Client: The target is a leucine rich repeat variant protein from Nocardioidaceae, with this sequence: MSCLGFLTEQQRAALAASSTTDAAGVPLSTFASPPPSDGKTARVRALAGSADPRIRESAALSYRAPDDVLVELAGDADPAVRRCVARNEHTPSAVLRRLVDDPDPFVRGWVAAHPSLPPDLLDRLAADPDAAVRAVVTWARGWA

The starting design is an 82-residue minibinder: GREERRKRRAVRRLRRAFRRQIRALRRDKLRLLRRAGGEGLDPREVVQAMVDMLTSDLRRLVRQVEEAGEVNDPAVEFVATH

Predicted starting complex, target first:
Amino acid sequence: MSCLGFLTEQQRAALAASSTTDAAGVPLSTFASPPPSDGKTARVRALAGSADPRIRESAALSYRAPDDVLVELAGDADPAVRRCVARNEHTPSAVLRRLVDDPDPFVRGWVAAHPSLPPDLLDRLAADPDAAVRAVVTWARGWA
Amino acid sequence: GREERRKRRAVRRLRRAFRRQIRALRRDKLRLLRRAGGEGLDPREVVQAMVDMLTSDLRRLVRQVEEAGEVNDPAVEFVATH
Repeated sequence: MSCLGFLTEQQRAALAASSTTDAAGVPLSTFASPPPSDGKTARVRALAGSADPRIRESAALSYRAPDDVLVELAGDADPAVRRCVARNEHTPSAVLRRLVDDPDPFVRGWVAAHPSLPPDLLDRLAADPDAAVRAVVTWARGWA
Repeated sequence: GREERRKRRAVRRLRRAFRRQIRALRRDKLRLLRRAGGEGLDPREVVQAMVDMLTSDLRRLVRQVEEAGEVNDPAVEFVATH
């Protein structure tokens, strides 16, 4: 199903002009809706402040999570929330750099599996004390 | 061949993990909706965001298994369990 049907003609033209990268190379979140509204961003921020870690996880996994929300949740007390930050394909490399030293090996393993992980961080994780993290690095090094 | 069978097994492992995560989400759904509602939050975004990310992860990781020269069983096991 095409996500283009809800875009205006102007948005479709801008997408066509800028999408010399294929649909796989440009996350749908950049095209999925009209320009982000304060209401949607406010709702993601509210989810990030929930007392329930499962709700905070959903904020971390949102394609619309603002960078500052991801920065905040990278410091979350619950490692399951931090894993979600590492899993979000839109998480900025600056945040991944903070998570490379996370005490939870499952967070570090998801950092190693991140599609946009800078090579210097991948190299750091190659020496990780956790064997599973090192295995993910070996796999990720084969990713073109 | 042998490598094709290993890749199919790894893909099945990833799909099983995806199904387990979706089932766990469904079991938790009422609690999440109740908790989100009590905080004045939109509970539908909670469930949808998690489903979207799990679906995206599965597609990406299956692609990486299929494109690999050899299956990395420990790495696949890691992502399938966490």

How does it sit?

Consultant: The structures and effects on binding I describe are a prediction model's estimates, presumably reasonable but never measured. The binder has three helices. Helix 1 lies by the target's D52, R54 and I55. Helix 2 runs from the target's R43, past S58, Y63 and R87, to its tryptophans W110, W139 and W143. Helix 3 also meets W110 and W139, along with the target's F106 and V136. Each candidate is compared with the parent sequence, meaning the best design so far.

Client: What does R60I do?

Consultant: R60, in helix 2, hydrogen bonds to the backbone of target A113 and rests against P115. The edit is a large predicted loss, and no reliable pose emerges. Isoleucine is shorter and its side chain cannot donate that hydrogen bond, which may be why.

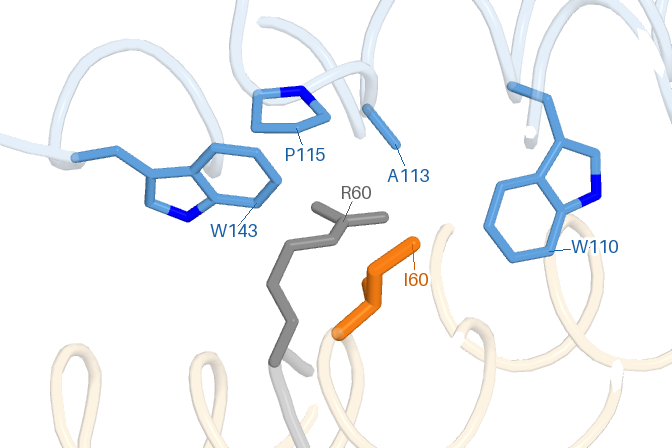
R60I overlaid on the parent pose near target W110, A113, P115 and W143, with the old side chain gray, the new one orange and target residues blue. Throughout, dashed lines are the polar contacts of just the one model drawn; the text counts only contacts that most of the models share.

Client: And M50L?

Consultant: M50 lies in helix 2 against target S58 and L61. Leucine is predicted to weaken binding greatly. It touches the same residues, and little changes elsewhere, so the contacts don't explain the result.

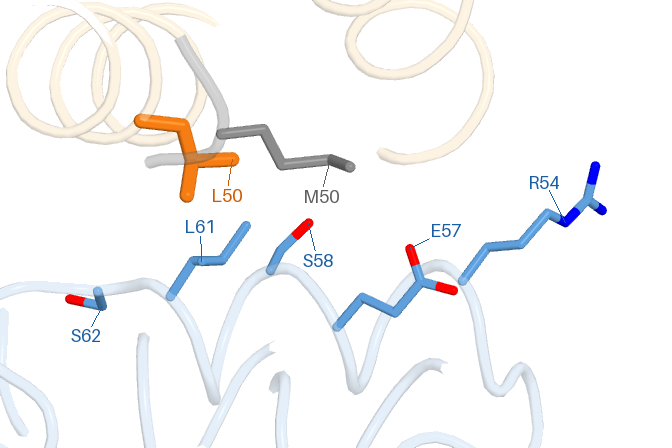
M50L beside target S58, L61 and their neighbours.

Client: What about F78L, in helix 3?

Consultant: F78 nestles among target F106, G109, W110, A132 and V136. The edit is predicted to be strongly deleterious, leaving the binder without a dependable placement. Leucine is still hydrophobic, but probably cannot fill this site as a broad aromatic ring does.

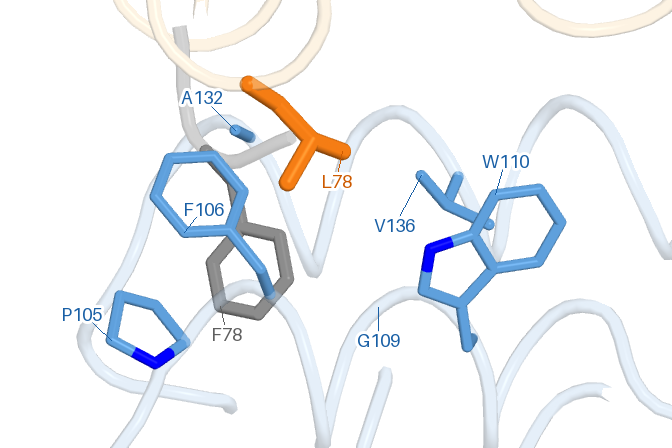
F78L among target F106, G109, W110, A132 and V136.

Client: How does R35H fare?

Consultant: R35, in helix 1, forms a salt bridge with target D52 and leans on I55. This candidate is a predicted loss. Histidine makes only a hydrogen bond to D52, and binder R31 ends up near the like charge of target R54. Giving up the charge pair likely accounts for part of the cost.

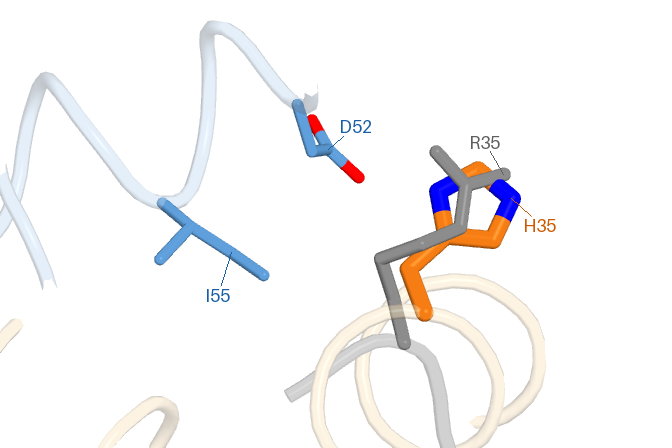
R35H next to target D52 and I55.

Client: Suppose L54R and V76L go in together.

Consultant: L54 in helix 2 only grazes target R87, as V76 in helix 3 does target W139. The pair is predicted to weaken binding substantially. L76 remains a marginal contact, while the new arginine puts its positive charge close to R87, and binder Q64 loses its hydrogen bond to target W143. Repulsion is plausible, though neither edit is isolated.

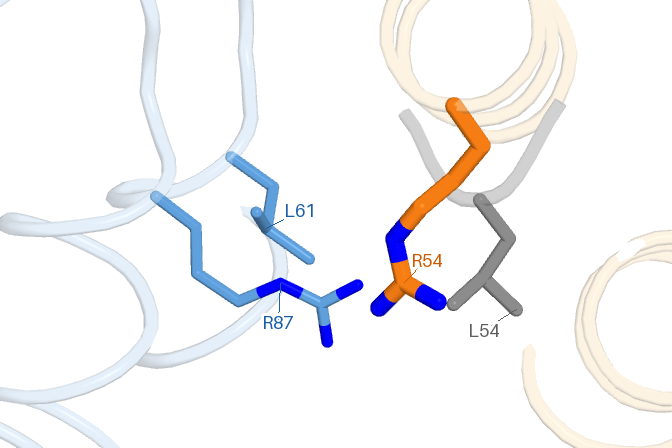
L54R near target L61 and R87.

Client: What happens with R60F?

Consultant: This again replaces the arginine that reaches target A113 and P115. It brings a large predicted loss, with no trustworthy pose. Since a ring fares like isoleucine, I infer that hydrophobic bulk is no substitute for arginine's charged, hydrogen-bonding tip.

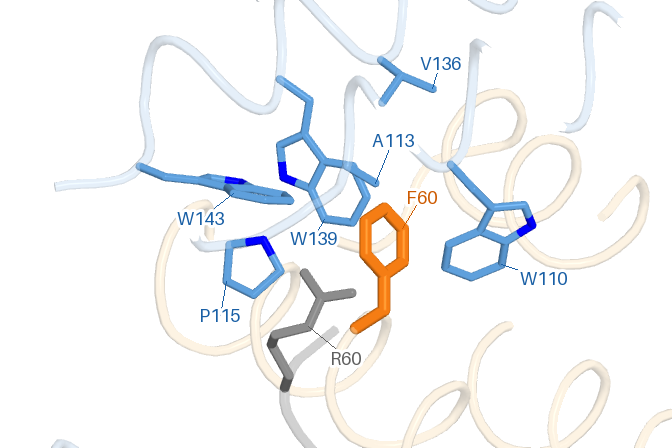
R60F overlaid on the parent pose near target W110, A113, P115 and W139.

Client: And E39H with L61G?

Consultant: E39, in the loop after helix 1, hydrogen bonds to target S50. Binder L61, in helix 2, sits against target W110 and W139. Together the edits are predicted to be highly deleterious, and the binding geometry becomes uncertain. Glycine removes the side chain covering the tryptophans and tends to destabilize helices, so I suspect it, without being able to clear E39H.

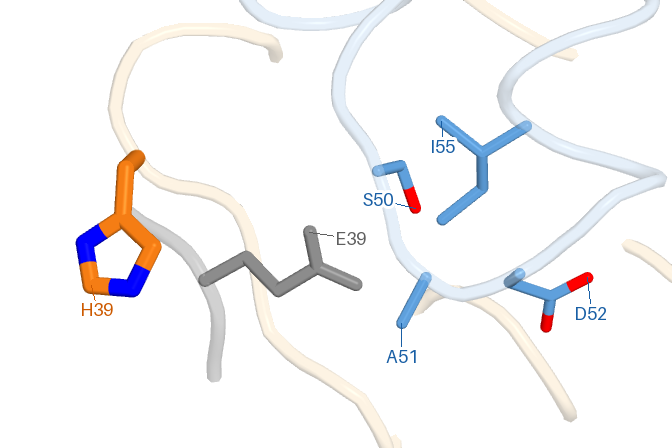
E39H overlaid on the parent pose by target S50, A51, D52 and I55.

Client: How about V46M plus V76L?

Consultant: V46, early in helix 2, contacts target I55 and S58, while V76 just brushes target W139. The result is a large predicted loss, without a settled pose. Methionine may be too long for that spot, but V76L also appears in the poor L54R candidate and could share the blame.

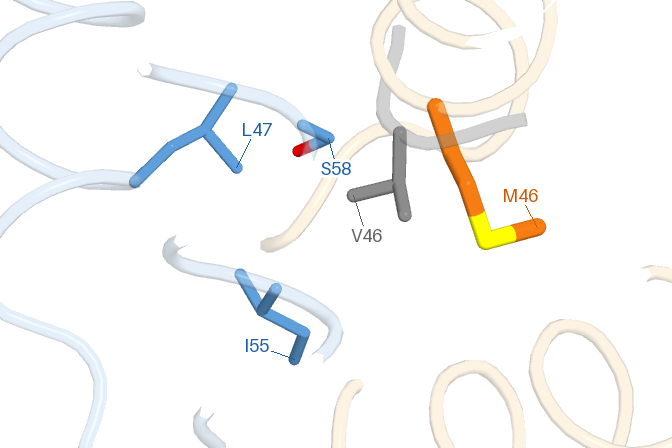
V46M overlaid on the parent pose near target L47, I55 and S58.

Client: What do A36K and L61V give?

Consultant: A36, in helix 1, hardly reaches target I55, and binder L61 covers target W110 and W139. This pair is predicted to weaken binding sharply, and no convincing complex forms. Valine is shorter than leucine and less suited to a helix, while lysine adds bulk and charge near I55. Either could be responsible.

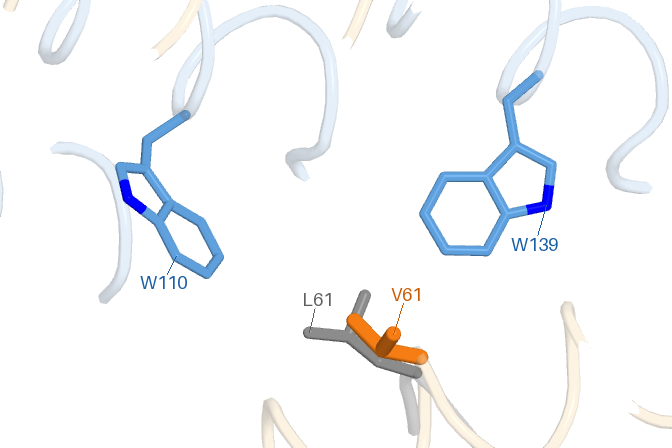
L61V overlaid on the parent pose beside target W110 and W139.

Client: What about D57T with A68Q?

Consultant: D57, in helix 2, makes a salt bridge with target R87. A68, in the following loop, only skims target W139. This candidate is a large predicted gain and becomes the parent sequence. T57 hydrogen bonds to target E89 and touches W110, a setting that suits its hydroxyl and methyl groups. Q68 hydrogen bonds to target W139 and to the backbone of W139 and G142, probably thanks to its longer reach.

The pose also shifts: binder Q21 gains a hydrogen bond to target R87, and binder R31 loses its salt bridge to target D52. The credit cannot be divided between the edits.

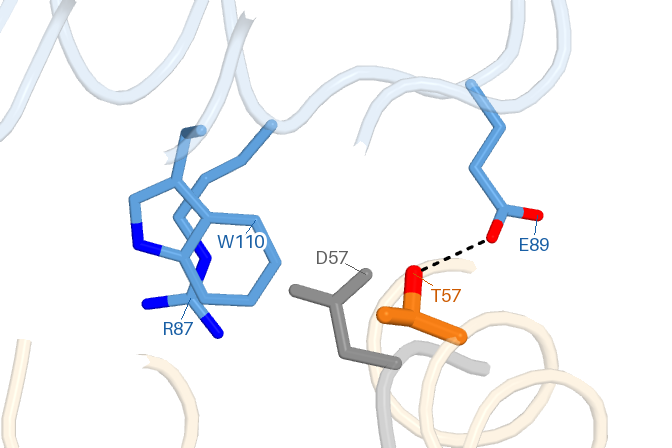
D57T among target R87, E89 and W110.

Client: From that parent sequence, what do M53Q and T57E do?

Consultant: M53, in helix 2, is surrounded by target L61, Y63, N88, E89 and H90, and T57 meets target E89 and W110. The combination is predicted to be strongly deleterious. Q53 hydrogen bonds to the backbone of target R87 but leaves Y63 and H90. Binder E57 trades the E89 hydrogen bond for a salt bridge with R87, and the pose moves. The new polar contacts apparently do not repay what is lost.

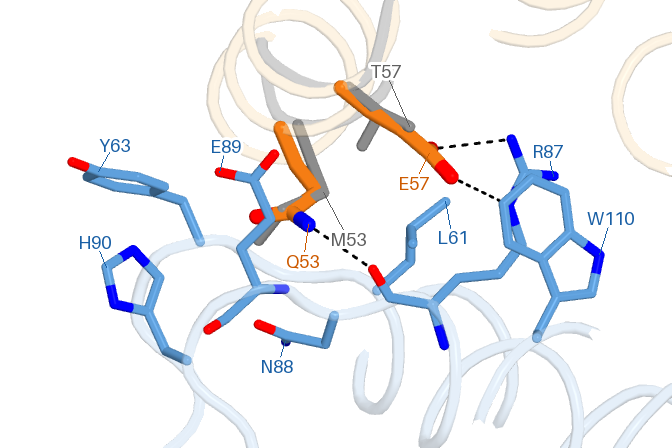
M53Q and T57E near target Y63, R87, E89, H90 and W110.

Client: And D52M with F78S?

Consultant: Binder D52, in helix 2, rests on target Y63, and F78 occupies the site lined by target F106, G109, W110 and V136. A large predicted loss follows, with no credible pose. Serine would leave that site mostly empty, which fits the F78L result, although D52M may contribute.

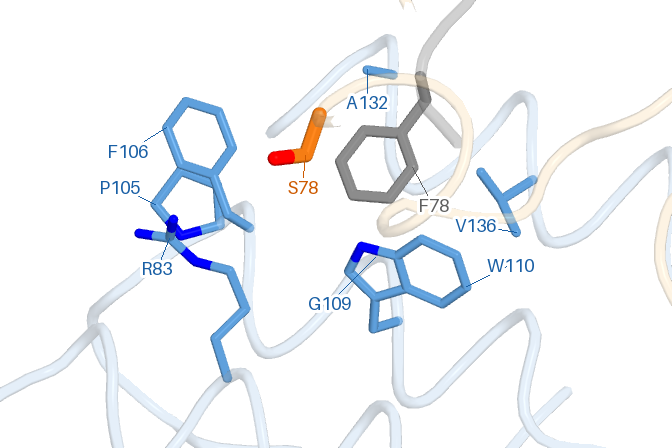
F78S overlaid on the parent pose among target F106, G109, W110 and V136.

Client: How do S56R and A75L fare?

Consultant: S56, in helix 2, hydrogen bonds to target E89. A75, in helix 3, tucks against target V136 and W139. The pair is predicted to weaken binding. R56 forms a salt bridge with E89 and L75 keeps alanine's partners, but binder T57 and L61 both come off target W110. The larger leucine may prop the binder away from the surface.

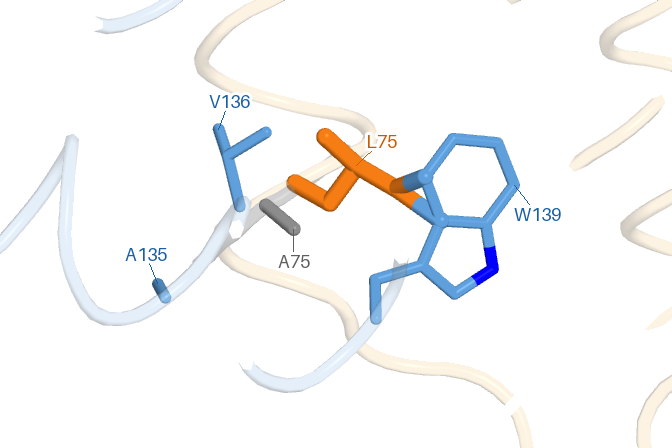
A75L against target A135, V136 and W139.

Client: What about L61W with Q64G?

Consultant: In this parent sequence, binder L61 touches target W110, W139 and W143, and Q64, a turn along the helix, touches W139 and W143. The edits amount to a large predicted loss. W61 contacts target A113 and W139 but not W110 or W143, G64 scarcely meets anything, and the pose shifts. Tryptophan may be too bulky here, while glycine gives up packing and possibly helix stability.

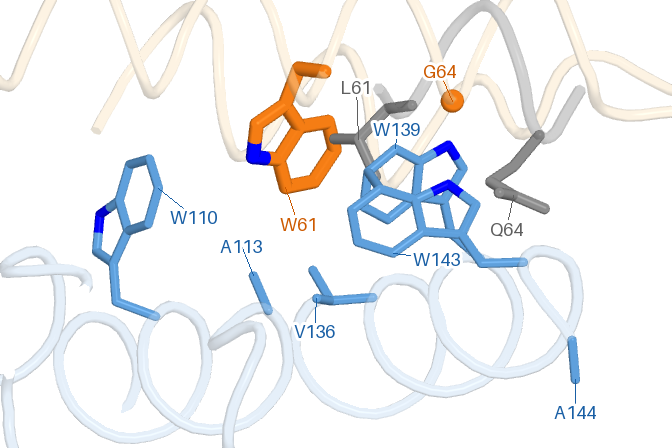
L61W and Q64G near target W110, A113, W139 and W143.

Client: And A75F alone?

Consultant: That replaces the alanine facing target V136 and W139, and is predicted to be highly deleterious. The ring keeps those contacts, but binder T57 and L61 again lose target W110, and binder V76 loses W139. This suggests that bulk at position 75 disturbs the surrounding fit.

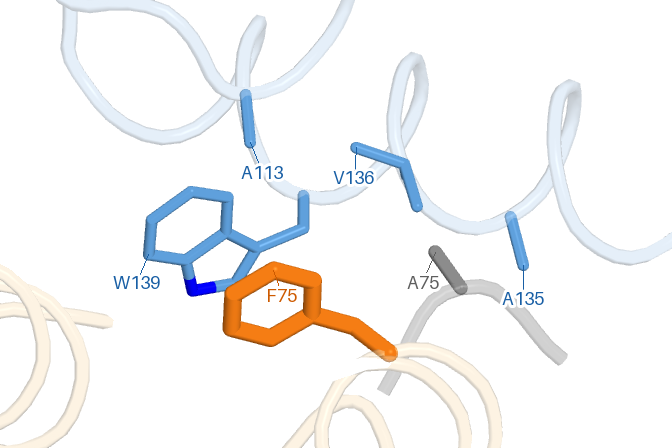
A75F near target A113, A135, V136 and W139.

Client: What does G69P do?

Consultant: G69 sits in the loop between helices 2 and 3, with no consistent target contact. Proline is predicted to strengthen binding, so it joins the parent sequence. It makes no lasting contact either, though distant binder L33 now touches target I55. Proline may stiffen the loop beside Q68, but the contacts alone don't establish a reason.

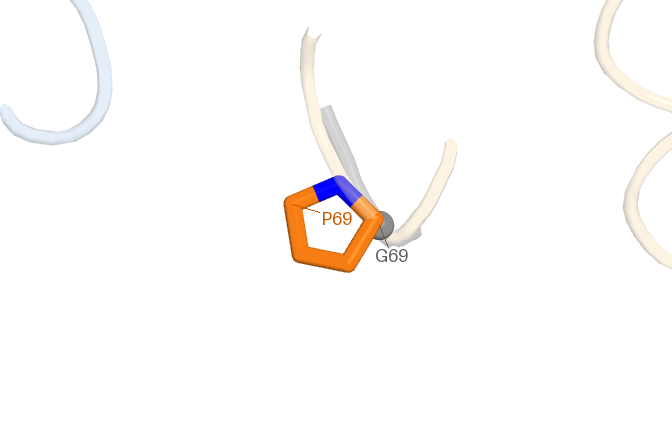
G69P, with no target residue close enough to be drawn.

Client: How about A75M?

Consultant: A75 still faces target V136 and W139, and methionine there is a large predicted loss. It retains those partners, but binder T57 and L61 part from target W110, and L61 from W143 too. Even a flexible side chain seems too big, echoing leucine and phenylalanine.

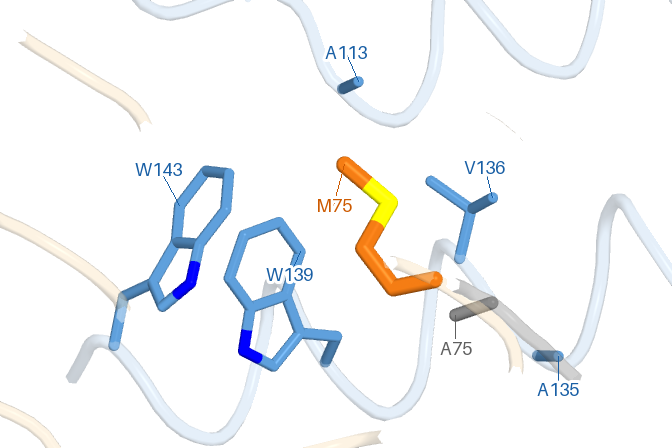
A75M near target A135, V136, W139 and W143.

Client: And L54M?

Consultant: Binder L54 now lies against target L61. The edit is predicted to be neutral, and the parent sequence stays. Methionine makes the same contact, so either hydrophobic side chain appears to serve.

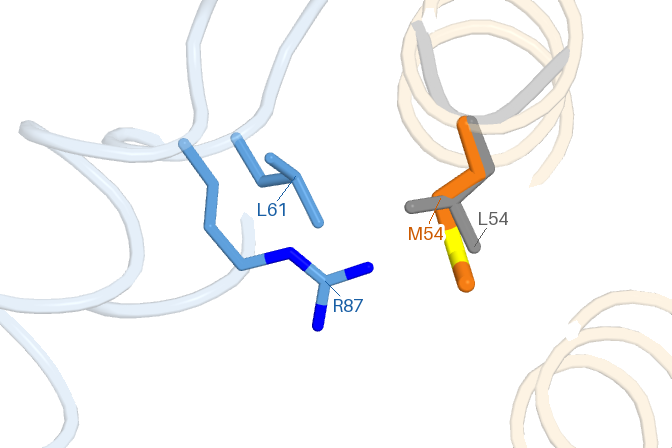
L54M beside target L61 and R87.

Client: What do E39P and A49D give?

Consultant: Loop residue E39 has no persistent target contact in this pose. A49, in helix 2, touches target S62 and shares a backbone-to-backbone hydrogen bond with Y63. The pair is predicted to leave binding about unchanged and is not carried forward. P39 still has no regular partner. D49 keeps alanine's contacts and adds a hydrogen bond to S62 and a salt bridge with target R64. The cost of shedding water, or of the proline, may cancel any benefit.

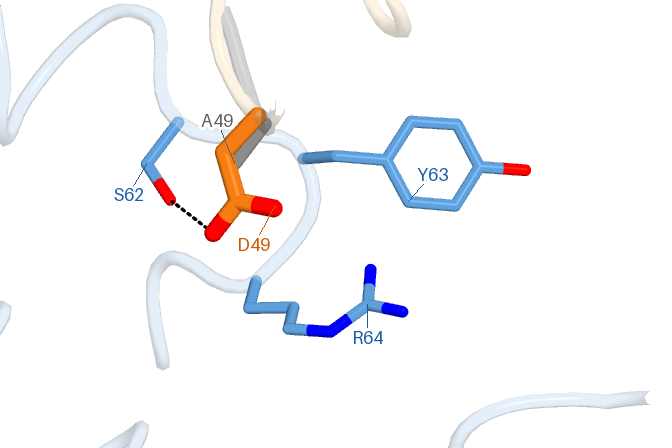
A49D next to target S62, Y63 and R64.

Client: Which design comes out best overall?

Consultant: The one carrying D57T, A68Q and G69P, a large predicted gain over the start, with a confidently modelled interface: GREERRKRRAVRRLRRAFRRQIRALRRDKLRLLRRAGGEGLDPREVVQAMVDMLTSTLRRLVRQVEEQPEVNDPAVEFVATH

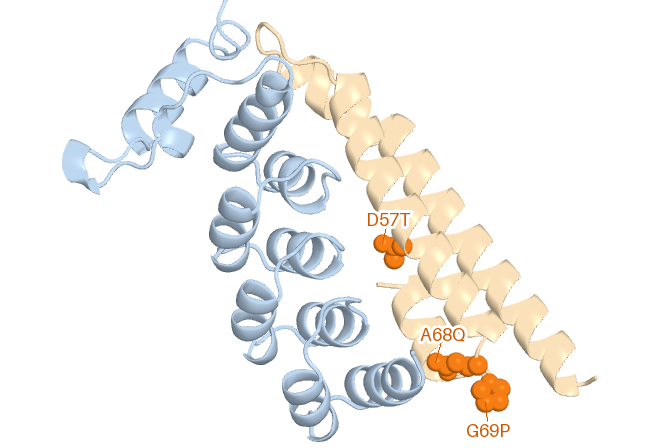
The whole final complex, with the target pale blue, the binder pale orange and the side chains that differ from the start as orange spheres.

Client: So what does this target want from a binder?

Consultant: The predictions favor a close fit to its aromatic surface around F106, W110, W139 and W143. On the binder, that means phenylalanine at 78, a small alanine at 75, and probably leucine at 61 with glutamine at 64, though those two change only in paired edits. Along helix 2, they favor methionine at 50 and probably 53, and leucine or methionine at 54, all against target L61.

Among polar residues, they favor arginine at 60, which in the best design reaches target E89 and the A113 backbone. They also favor threonine at 57 together with glutamine at 68, followed by proline at 69 in the loop. Arginine is preferred to histidine at 35, at least in the starting pose.

They argue against enlarging 75, shrinking 78 or making 60 hydrophobic, and more tentatively against glycine in helix 2 or a positive charge at 54 near target R87. An added salt bridge is no assurance of a predicted gain, especially when packing against the tryptophans is lost along the way.